Student: The target is an AlpA family phage regulatory protein from Burkholderiales: MAEKTNVVSIKPAYLDRHSVAAFVSLSVVAMERAVVAGTFPKPRQLTKQRVGWLVRDVEAWCESRPTSSILPVANCGQRAELVGQALQP

The starting antibody Fv, numbered sequentially along each chain, is: VH: QVQLVQSGAEVKKPGASVKVSCKASGYTFTDYLMHWVRQAPGQRLEWMGWIFPDDGLTKYSQKFQGRVTITRDTSASTAYMELSSLRSEDTAVYYCAGTDKELGLYLTLAYWGQGTLVTVSS VL: DIQMTQSPSTLSASVGDRVTITCRASQSISYYLAWYQQKPGKAPKLLIYDASNLQSGVPSRFSGSGSGTEFTLTISSLQPDDFATYYCQQDNGQPLTFGQGTKVEIK

Predicted complex (target, then binder):
Amino acid sequence: MAEKTNVVSIKPAYLDRHSVAAFVSLSVVAMERAVVAGTFPKPRQLTKQRVGWLVRDVEAWCESRPTSSILPVANCGQRAELVGQALQP
Amino acid sequence: QVQLVQSGAEVKKPGASVKVSCKASGYTFTDYLMHWVRQAPGQRLEWMGWIFPDDGLTKYSQKFQGRVTITRDTSASTAYMELSSLRSEDTAVYYCAGTDKELGLYLTLAYWGQGTLVTVSS
Amino acid sequence: DIQMTQSPSTLSASVGDRVTITCRASQSISYYLAWYQQKPGKAPKLLIYDASNLQSGVPSRFSGSGSGTEFTLTISSLQPDDFATYYCQQDNGQPLTFGQGTKVEIK
Repeated sequence: MAEKTNVVSIKPAYLDRHSVAAFVSLSVVAMERAVVAGTFPKPRQLTKQRVGWLVRDVEAWCESRPTSSILPVANCGQRAELVGQALQP
Repeated sequence: QVQLVQSGAEVKKPGASVKVSCKASGYTFTDYLMHWVRQAPGQRLEWMGWIFPDDGLTKYSQKFQGRVTITRDTSASTAYMELSSLRSEDTAVYYCAGTDKELGLYLTLAYWGQGTLVTVSS
Repeated sequence: DIQMTQSPSTLSASVGDRVTITCRASQSISYYLAWYQQKPGKAPKLLIYDASNLQSGVPSRFSGSGSGTEFTLTISSLQPDDFATYYCQQDNGQPLTFGQGTKVEIK
């Protein structure tokens, strides 16, 4: 049944730059570097002056993240080169 | 309005180095990738690399790896491209080019400097 | 590296003509293609980004289309200001690569 009481659908189709970075637990800089590296989806044109990230594209990216082999404890100086790290600076 | 103003033309001998500057204005310099592209006379454009000006991280085309160094001075809103061990085939116009991430353009070259002719001849 | 091939290399046309330039990528680049115009002695100027989006200040007679491996730039009615060399560029992967150019010249 529709769970959804027609007024309560609040999931956006698109997220702005700040919101998408927060959504995936990255800084804006780290997220934008991933876009440049080709490892994070590019934004979509919403209007001539605004872009946004399609939530479906971002969720597909989330589902494709590898699992981490790093223990949660002090990886003392270890850098983003370690596979599966969920957060980047 | 965005402006990218480059240093003037240079004449160099083979084996020398050249450093071209690109001063940016009209936007926050540290927020946007800066690219360097060259064009030899009558030839296609050739991408050399980019820099993230905020921390200086770079990527270079494999063709220029080992000879090109891209740097910046954030206090002067200026990027630099240095090409070493110059050869006659490095004679080209060198451009800096900026992106417009507000339009989602990180690797599309939205703004261009006027170009710097570097001539390498014996 | 993704190879970009333009056709034709040179195109002779008259003012008012409809001009079509084709760019082909050696592998799919989705819609990540830009078109640039360059006049002698000048820097390139961005015309079209993401295959079909017109850059601000570019006349509406310019349009782009395509996806995957095949793209076109169309000038619906050529004007005197449009005689120039046109380049496509993919930004799907790095290194960024450009087509060899199409020179549009007066017939």

Tutor: Every structure and outcome here comes from computational prediction, with nothing measured in an assay.

Student: What happens with light-chain Y31R and D91P?

Tutor: Tyr31 grazes target Arg44, while Asp91 holds target Lys42 through a salt bridge and a backbone hydrogen bond. The design ranks far worse, with no reliable pose. Removing an acid and adding a base probably suits this positive patch poorly, and proline may distort the loop.

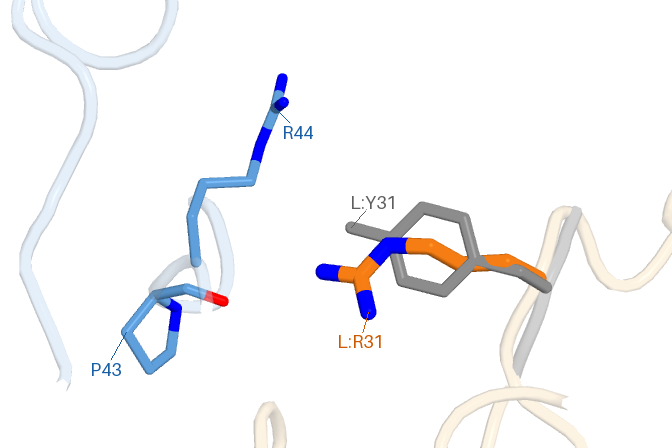
Light-chain Y31R overlaid on the earlier pose near target Pro43 and Arg44, with the old side chain gray, the new one orange and target residues blue. These views use one predicted model apiece and draw its polar contacts as dashes; the text follows the consensus of the predictions, so the two can differ.

Student: How about heavy-chain G104I with light-chain D91E?

Tutor: Gly104, in CDR-H3, lightly touches target Pro43 and Val51, and Asp91 pairs with target Lys42. Predicted affinity is much lower, and the placement is uncertain. Isoleucine may not fit where glycine sits, or glutamate's extra length may misplace the charge.

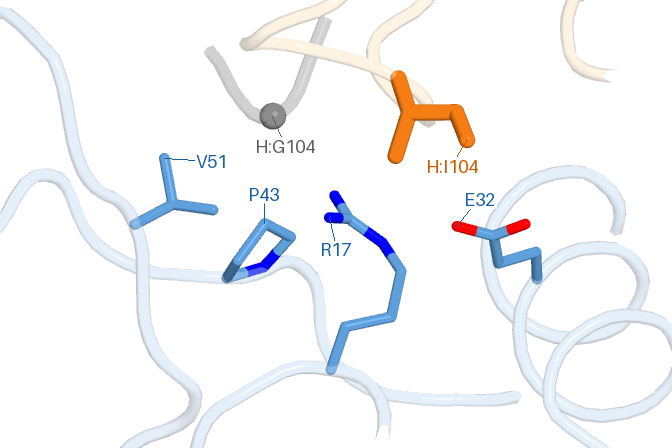
Heavy-chain G104I overlaid on the earlier pose near target Arg17, Glu32, Pro43 and Val51.

Student: And heavy-chain F52L with L107I?

Tutor: Phe52, in CDR-H2, rests against target Arg33 and Val36, while Leu107 only brushes Val36. The modelled interface deteriorates sharply, leaving no dependable structure. I suspect the loss of the flat ring against the target helix, though the pairing prevents a firm conclusion.

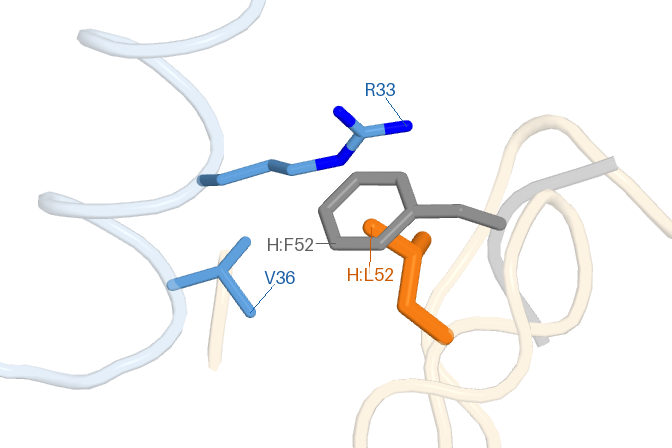
Heavy-chain F52L beside target Arg33 and Val36.

Student: What about heavy-chain L57R and light-chain Y31E?

Tutor: Leu57 has marginal contact with target Arg33, as Tyr31 does with target Arg44. This ranks far worse and cannot be placed confidently. The new arginine may repel Arg33, and the glutamate, despite its complementary charge, may be a poor substitute for the ring.

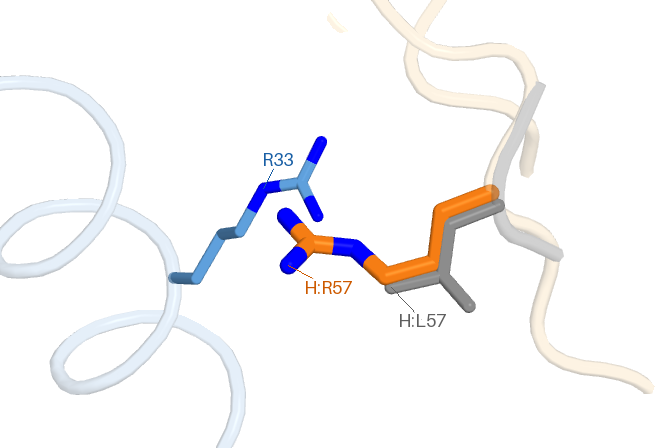
Heavy-chain L57R overlaid on the earlier pose near target Arg33.

Student: Suppose the heavy chain takes F52Y and L107V?

Tutor: Phe52 lies against target Arg33 and Val36, with Leu107 at the edge of Val36. Predicted affinity falls steeply, and no trustworthy pose emerges. Keeping a ring is not enough here: the added hydroxyl may be hard to accommodate, or valine may support CDR-H3 poorly.

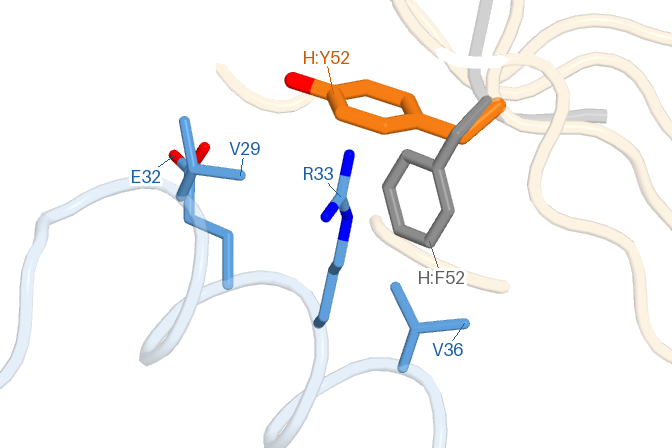
Heavy-chain F52Y beside target Val29, Glu32, Arg33 and Val36.

Student: How do heavy-chain K101R and light-chain Q94Y fare?

Tutor: Lys101 packs and forms a salt bridge with target Glu32, and makes a backbone hydrogen bond to target Arg17 despite their like charges. Gln94 hydrogen-bonds to the backbone of target Val36. The design ranks better and becomes the incumbent. Those contacts all persist, and Arg101 also packs against Arg17. Its flat guanidinium group may add useful surface, although Tyr94 could share the credit.

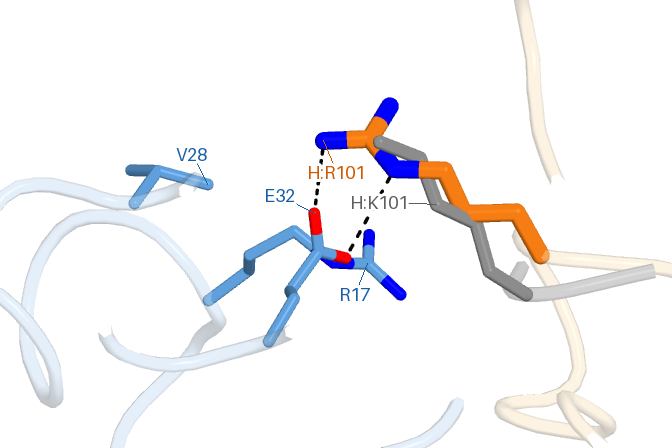
Heavy-chain K101R beside target Arg17, Val28 and Glu32.

Student: From there, what do heavy-chain L103K and L107I do?

Tutor: Leu103 makes a backbone hydrogen bond to target Gln45 and leans on target Gln49, while Leu107 skims target Val36. The ranking is about the same, so the incumbent stays. Lys103 only grazes target Gln45 and Val51, but Ile107 packs against Val36. Heavy-chain Tyr106 trades Val36 for target Trp53, light-chain Tyr31 engages target Arg44, and light-chain Asp91 loses its backbone bond to target Lys42. Gains and losses seem to cancel. Tolerance of L107I here also casts more suspicion on the earlier F52L.

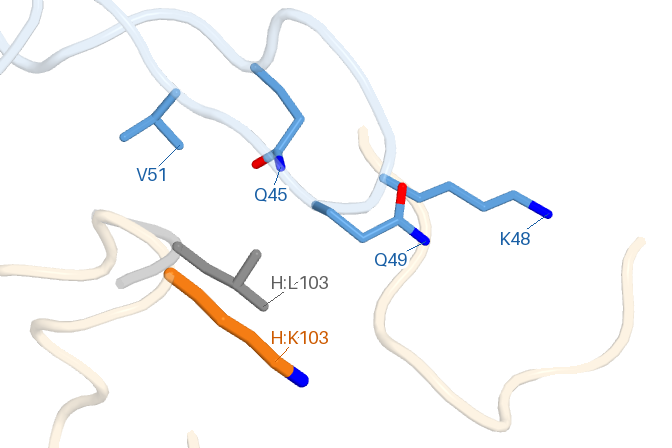
Heavy-chain L103K beside target Gln45, Lys48, Gln49 and Val51.

Student: What follows from heavy-chain G104S with light-chain Y94Q?

Tutor: Gly104 sits lightly against target Arg17, Pro43 and Val51, and Tyr94 bonds to the backbone of target Val36. Predicted affinity is far lower, with no convincing pose. Gln94 was compatible with the starting interface, so serine is the likelier problem. The loop may need glycine's small size or flexibility.

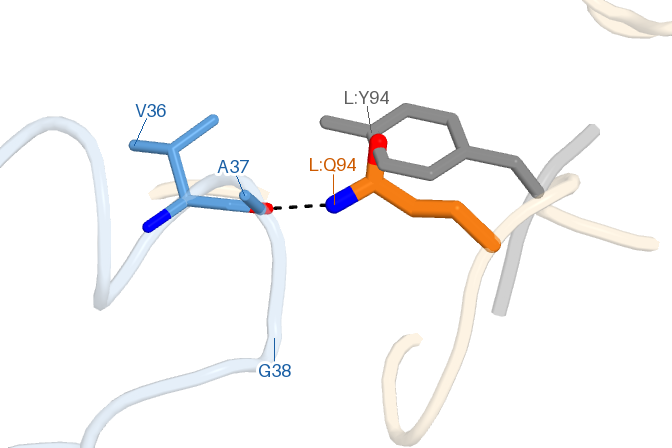
Light-chain Y94Q beside target Val36, Ala37 and Gly38.

Student: And heavy-chain F52L together with Y106G?

Tutor: Phe52 covers target Arg33 and Val36. Tyr106 hydrogen-bonds to target Glu32 and packs against Glu32, Val35 and Val36. The modelled interface deteriorates so badly that its arrangement is unresolved. Removing both rings probably strips away much of the grip on this helix.

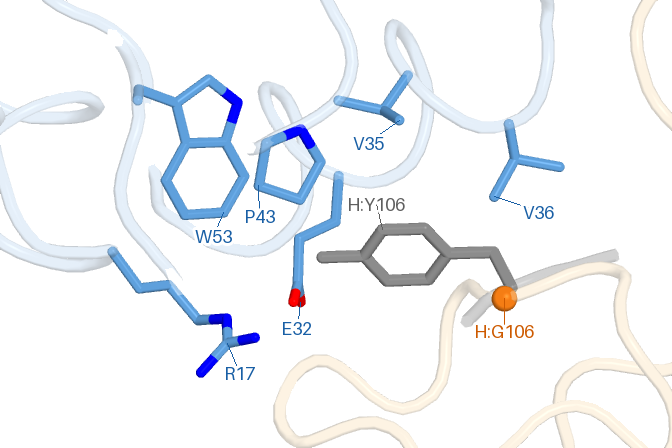
Heavy-chain Y106G overlaid on the incumbent's pose near target Arg17, Glu32, Val35, Val36, Pro43 and Trp53.

Student: What about heavy-chain L103E and light-chain Y49F?

Tutor: Leu103 contacts target Gln45 and Gln49, and Tyr49, a framework residue, also rests on Gln45. The pair ranks far worse, without a reliable placement. Glutamate might be costly to bury there, or the tyrosine hydroxyl might be missed, but the contacts do not settle it.

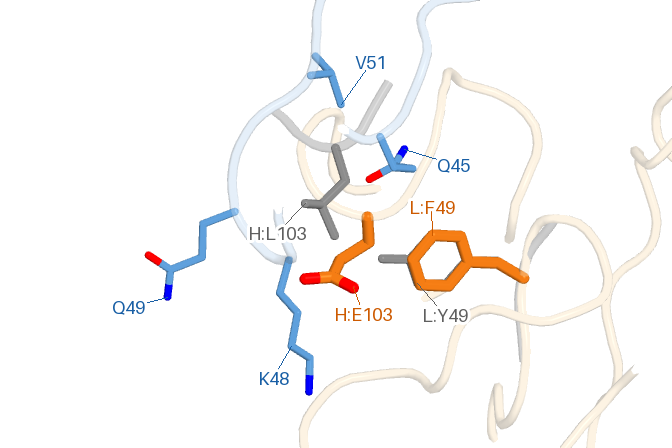
Heavy-chain L103E and light-chain Y49F overlaid on the incumbent's pose near target Gln45, Lys48, Gln49 and Val51.

Student: How does heavy-chain R101K with L103Y turn out?

Tutor: Arg101 engages target Arg17 and Glu32, and Leu103 meets target Gln45 and Gln49. Predicted affinity drops heavily, and the pose is uncertain. Lys101 gives up an earlier replacement but suited the starting pose, so crowding by the tyrosine seems the stronger explanation.

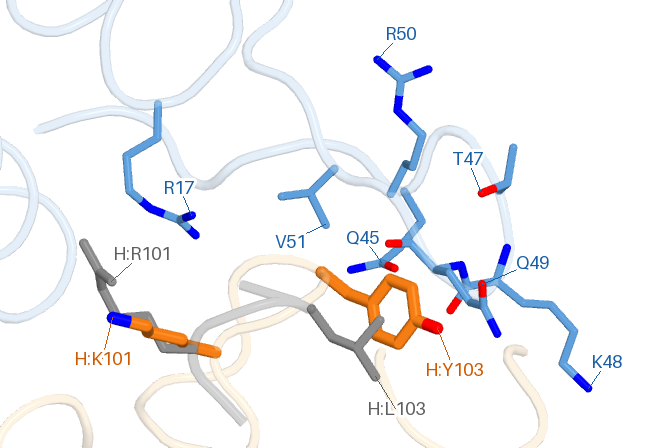
Heavy-chain L103Y and R101K overlaid on the incumbent's pose near target Arg17, Gln45, Gln49 and Val51.

Student: Take heavy-chain F52Q and light-chain Y32S.

Tutor: Phe52 packs against target Arg33 and Val36, and light-chain Tyr32 against target Lys42. This ranks worse. Gln52 loses Val36 and scarcely reaches Arg33. In the light chain, Ser32 hydrogen-bonds to Lys42, Asp50 gains a salt bridge to it, Asp91 loses its backbone bond to it, and Tyr49 bonds to target Gln45. The new polar contacts apparently cannot repay the lost aromatic packing.

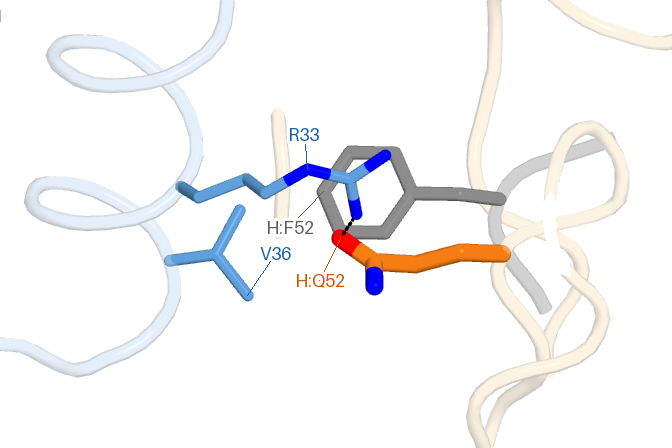
Heavy-chain F52Q beside target Arg33 and Val36.

Student: What do heavy-chain L103V and L107Y give?

Tutor: Leu103 lies along target Gln45 and Gln49, while Leu107 just reaches target Val36. The modelled interface deteriorates greatly, and no credible pose remains. Valine branches close to the backbone and may disturb the loop, or tyrosine may be too bulky at 107.

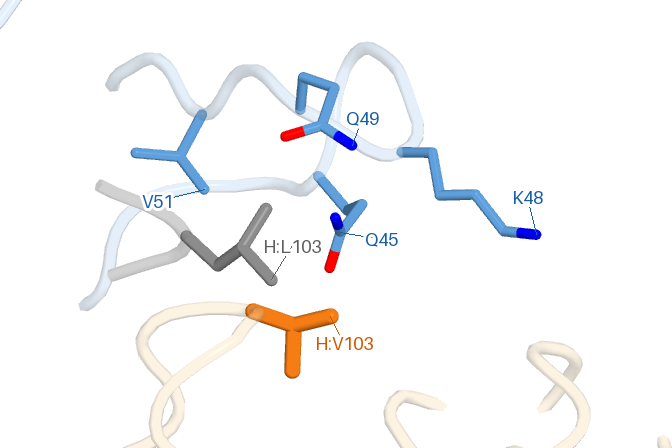
Heavy-chain L103V beside target Gln45, Lys48, Gln49 and Val51.

Student: And heavy-chain D55M with L103I?

Tutor: Asp55 forms a salt bridge with target Arg33, and Leu103 contacts target Gln45 and Gln49. The design ranks far worse and has no dependable placement. Methionine cannot supply the lost charge, and isoleucine branches as valine does, so either could be responsible.

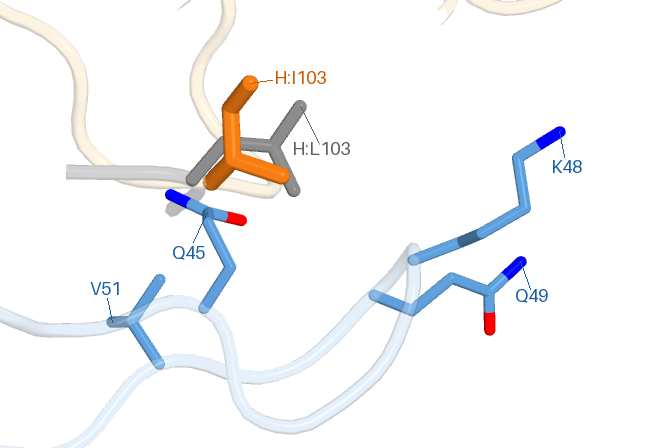
Heavy-chain L103I overlaid on the incumbent's pose near target Gln45, Lys48, Gln49 and Val51.

Student: What if both chains take Y32D?

Tutor: Heavy-chain Tyr32 has no consistent target contact, whereas light-chain Tyr32 lies against target Lys42. Predicted affinity is higher, making this the incumbent. Light-chain Asp32 keeps the packing and adds a salt bridge to Lys42, and light-chain Asp50 gains one too. Light-chain Asp91 loses its backbone bond to Lys42, and heavy-chain Leu103 leaves target Gln49. Surrounding the lysine with acids plausibly explains the gain, though heavy-chain Asp32, still out of steady contact, could help indirectly.

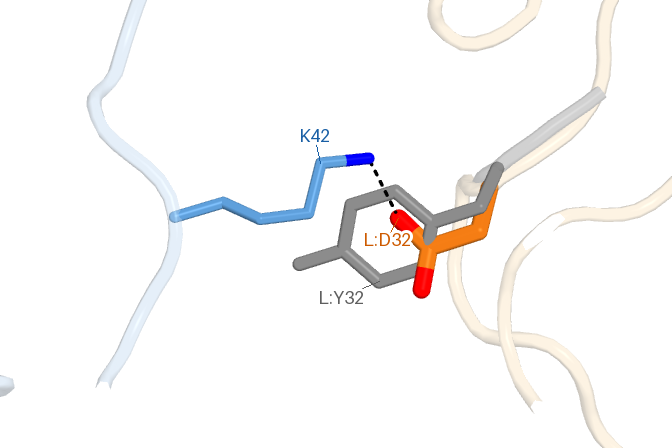
Light-chain Y32D beside target Lys42.

Student: From that design, how about heavy-chain L57D and light-chain Y49T?

Tutor: Leu57 brushes target Arg33, and Tyr49 packs against target Gln45. The modelled interface improves, and both replacements carry forward. Heavy-chain Asp57 still only brushes Arg33, and Thr49 has no steady contact. Heavy-chain Tyr106 gains packing with target Pro43, while heavy-chain Arg101 loses its packing with target Glu32. These contacts do not clearly explain the gain, though longer-range attraction between the new acid and Arg33 may contribute.

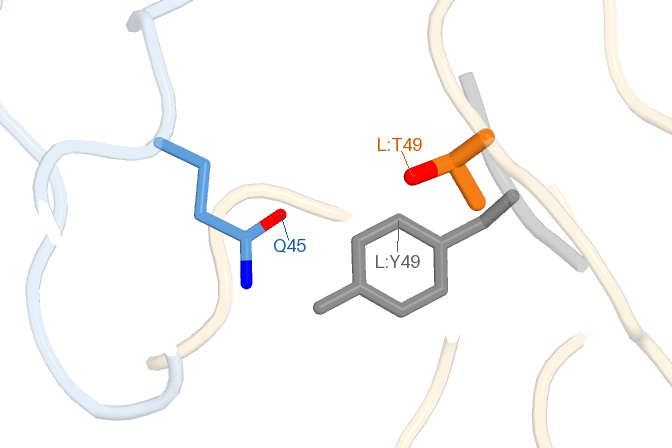
Light-chain Y49T beside target Gln45.

Student: What happens with heavy-chain D55W and L107F?

Tutor: Asp55 pairs with target Arg33, and Leu107 lightly touches target Val36. It ranks far worse, so the incumbent stands. Trp55 packs against target Val29 and Arg33, and Phe107 against target Val36 and Lys42. Heavy-chain Asp57 takes over the Arg33 salt bridge, and heavy-chain Leu103 and light-chain Thr49 bond to target Gln45. However, heavy-chain Phe52 loses Arg33 and Val36, and heavy-chain Glu102 loses its salt bridge to target Arg17. The large rings seem to displace more valuable contacts than they create.

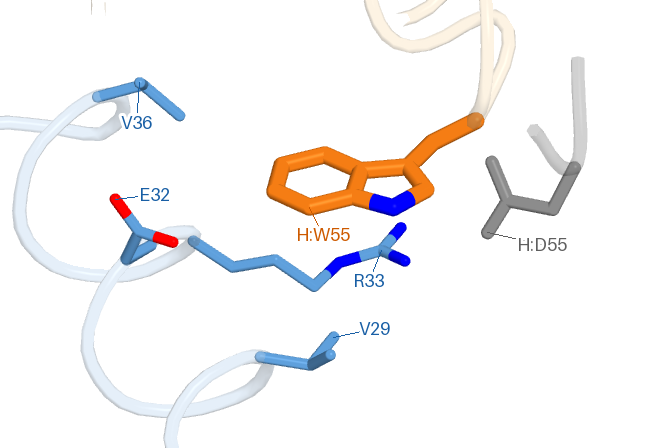
Heavy-chain D55W beside target Val29, Glu32, Arg33 and Val36.

Student: Which design is best overall?

Tutor: The one carrying heavy-chain Y32D, L57D and K101R with light-chain Y32D, Y49T and Q94Y. It ranks far better than the start, and its predicted interface is confident: VH: QVQLVQSGAEVKKPGASVKVSCKASGYTFTDDLMHWVRQAPGQRLEWMGWIFPDDGDTKYSQKFQGRVTITRDTSASTAYMELSSLRSEDTAVYYCAGTDRELGLYLTLAYWGQGTLVTVSS VL: DIQMTQSPSTLSASVGDRVTITCRASQSISYDLAWYQQKPGKAPKLLITDASNLQSGVPSRFSGSGSGTEFTLTISSLQPDDFATYYCQQDNGYPLTFGQGTKVEIK

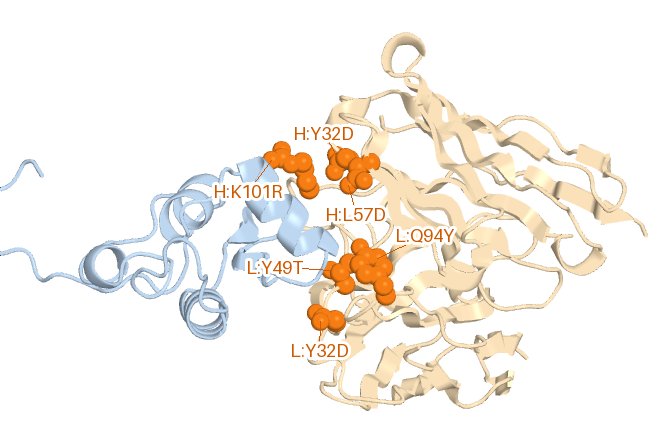
The final complex, with the target pale blue, the binder pale orange and side chains that differ from the start as orange spheres.

Student: So what does this target want from a binder?

Tutor: The predictions favor hydrophobic and aromatic side chains around target Val36, supplied by heavy-chain Leu33, Trp50, Phe52 and Tyr106 and light-chain Tyr94. Tyr106 also reaches target Glu32, Val35 and Pro43, and Tyr94 reaches target Ala37.

Around that patch they favor complementary charges. Light-chain Asp32, Asp50 and Asp91 meet target Lys42, heavy-chain Asp55 meets target Arg33, heavy-chain Glu102 meets target Arg17, and heavy-chain Arg101 meets target Glu32. Light-chain Tyr31 and Asn53 add packing and hydrogen bonds with target Arg44 and Gln45, respectively.

They disfavor designs that replace heavy-chain Phe52, Asp55, Gly104 or Tyr106, or light-chain Tyr31 or Asp91, and those that put a ring at heavy-chain 107. At heavy-chain 103, only lysine appears as a tolerated alternative to leucine. Because every replacement came paired with another, these preferences are inferences, but they point to keeping the close packing around Val36 and placing acids near the target's basic residues.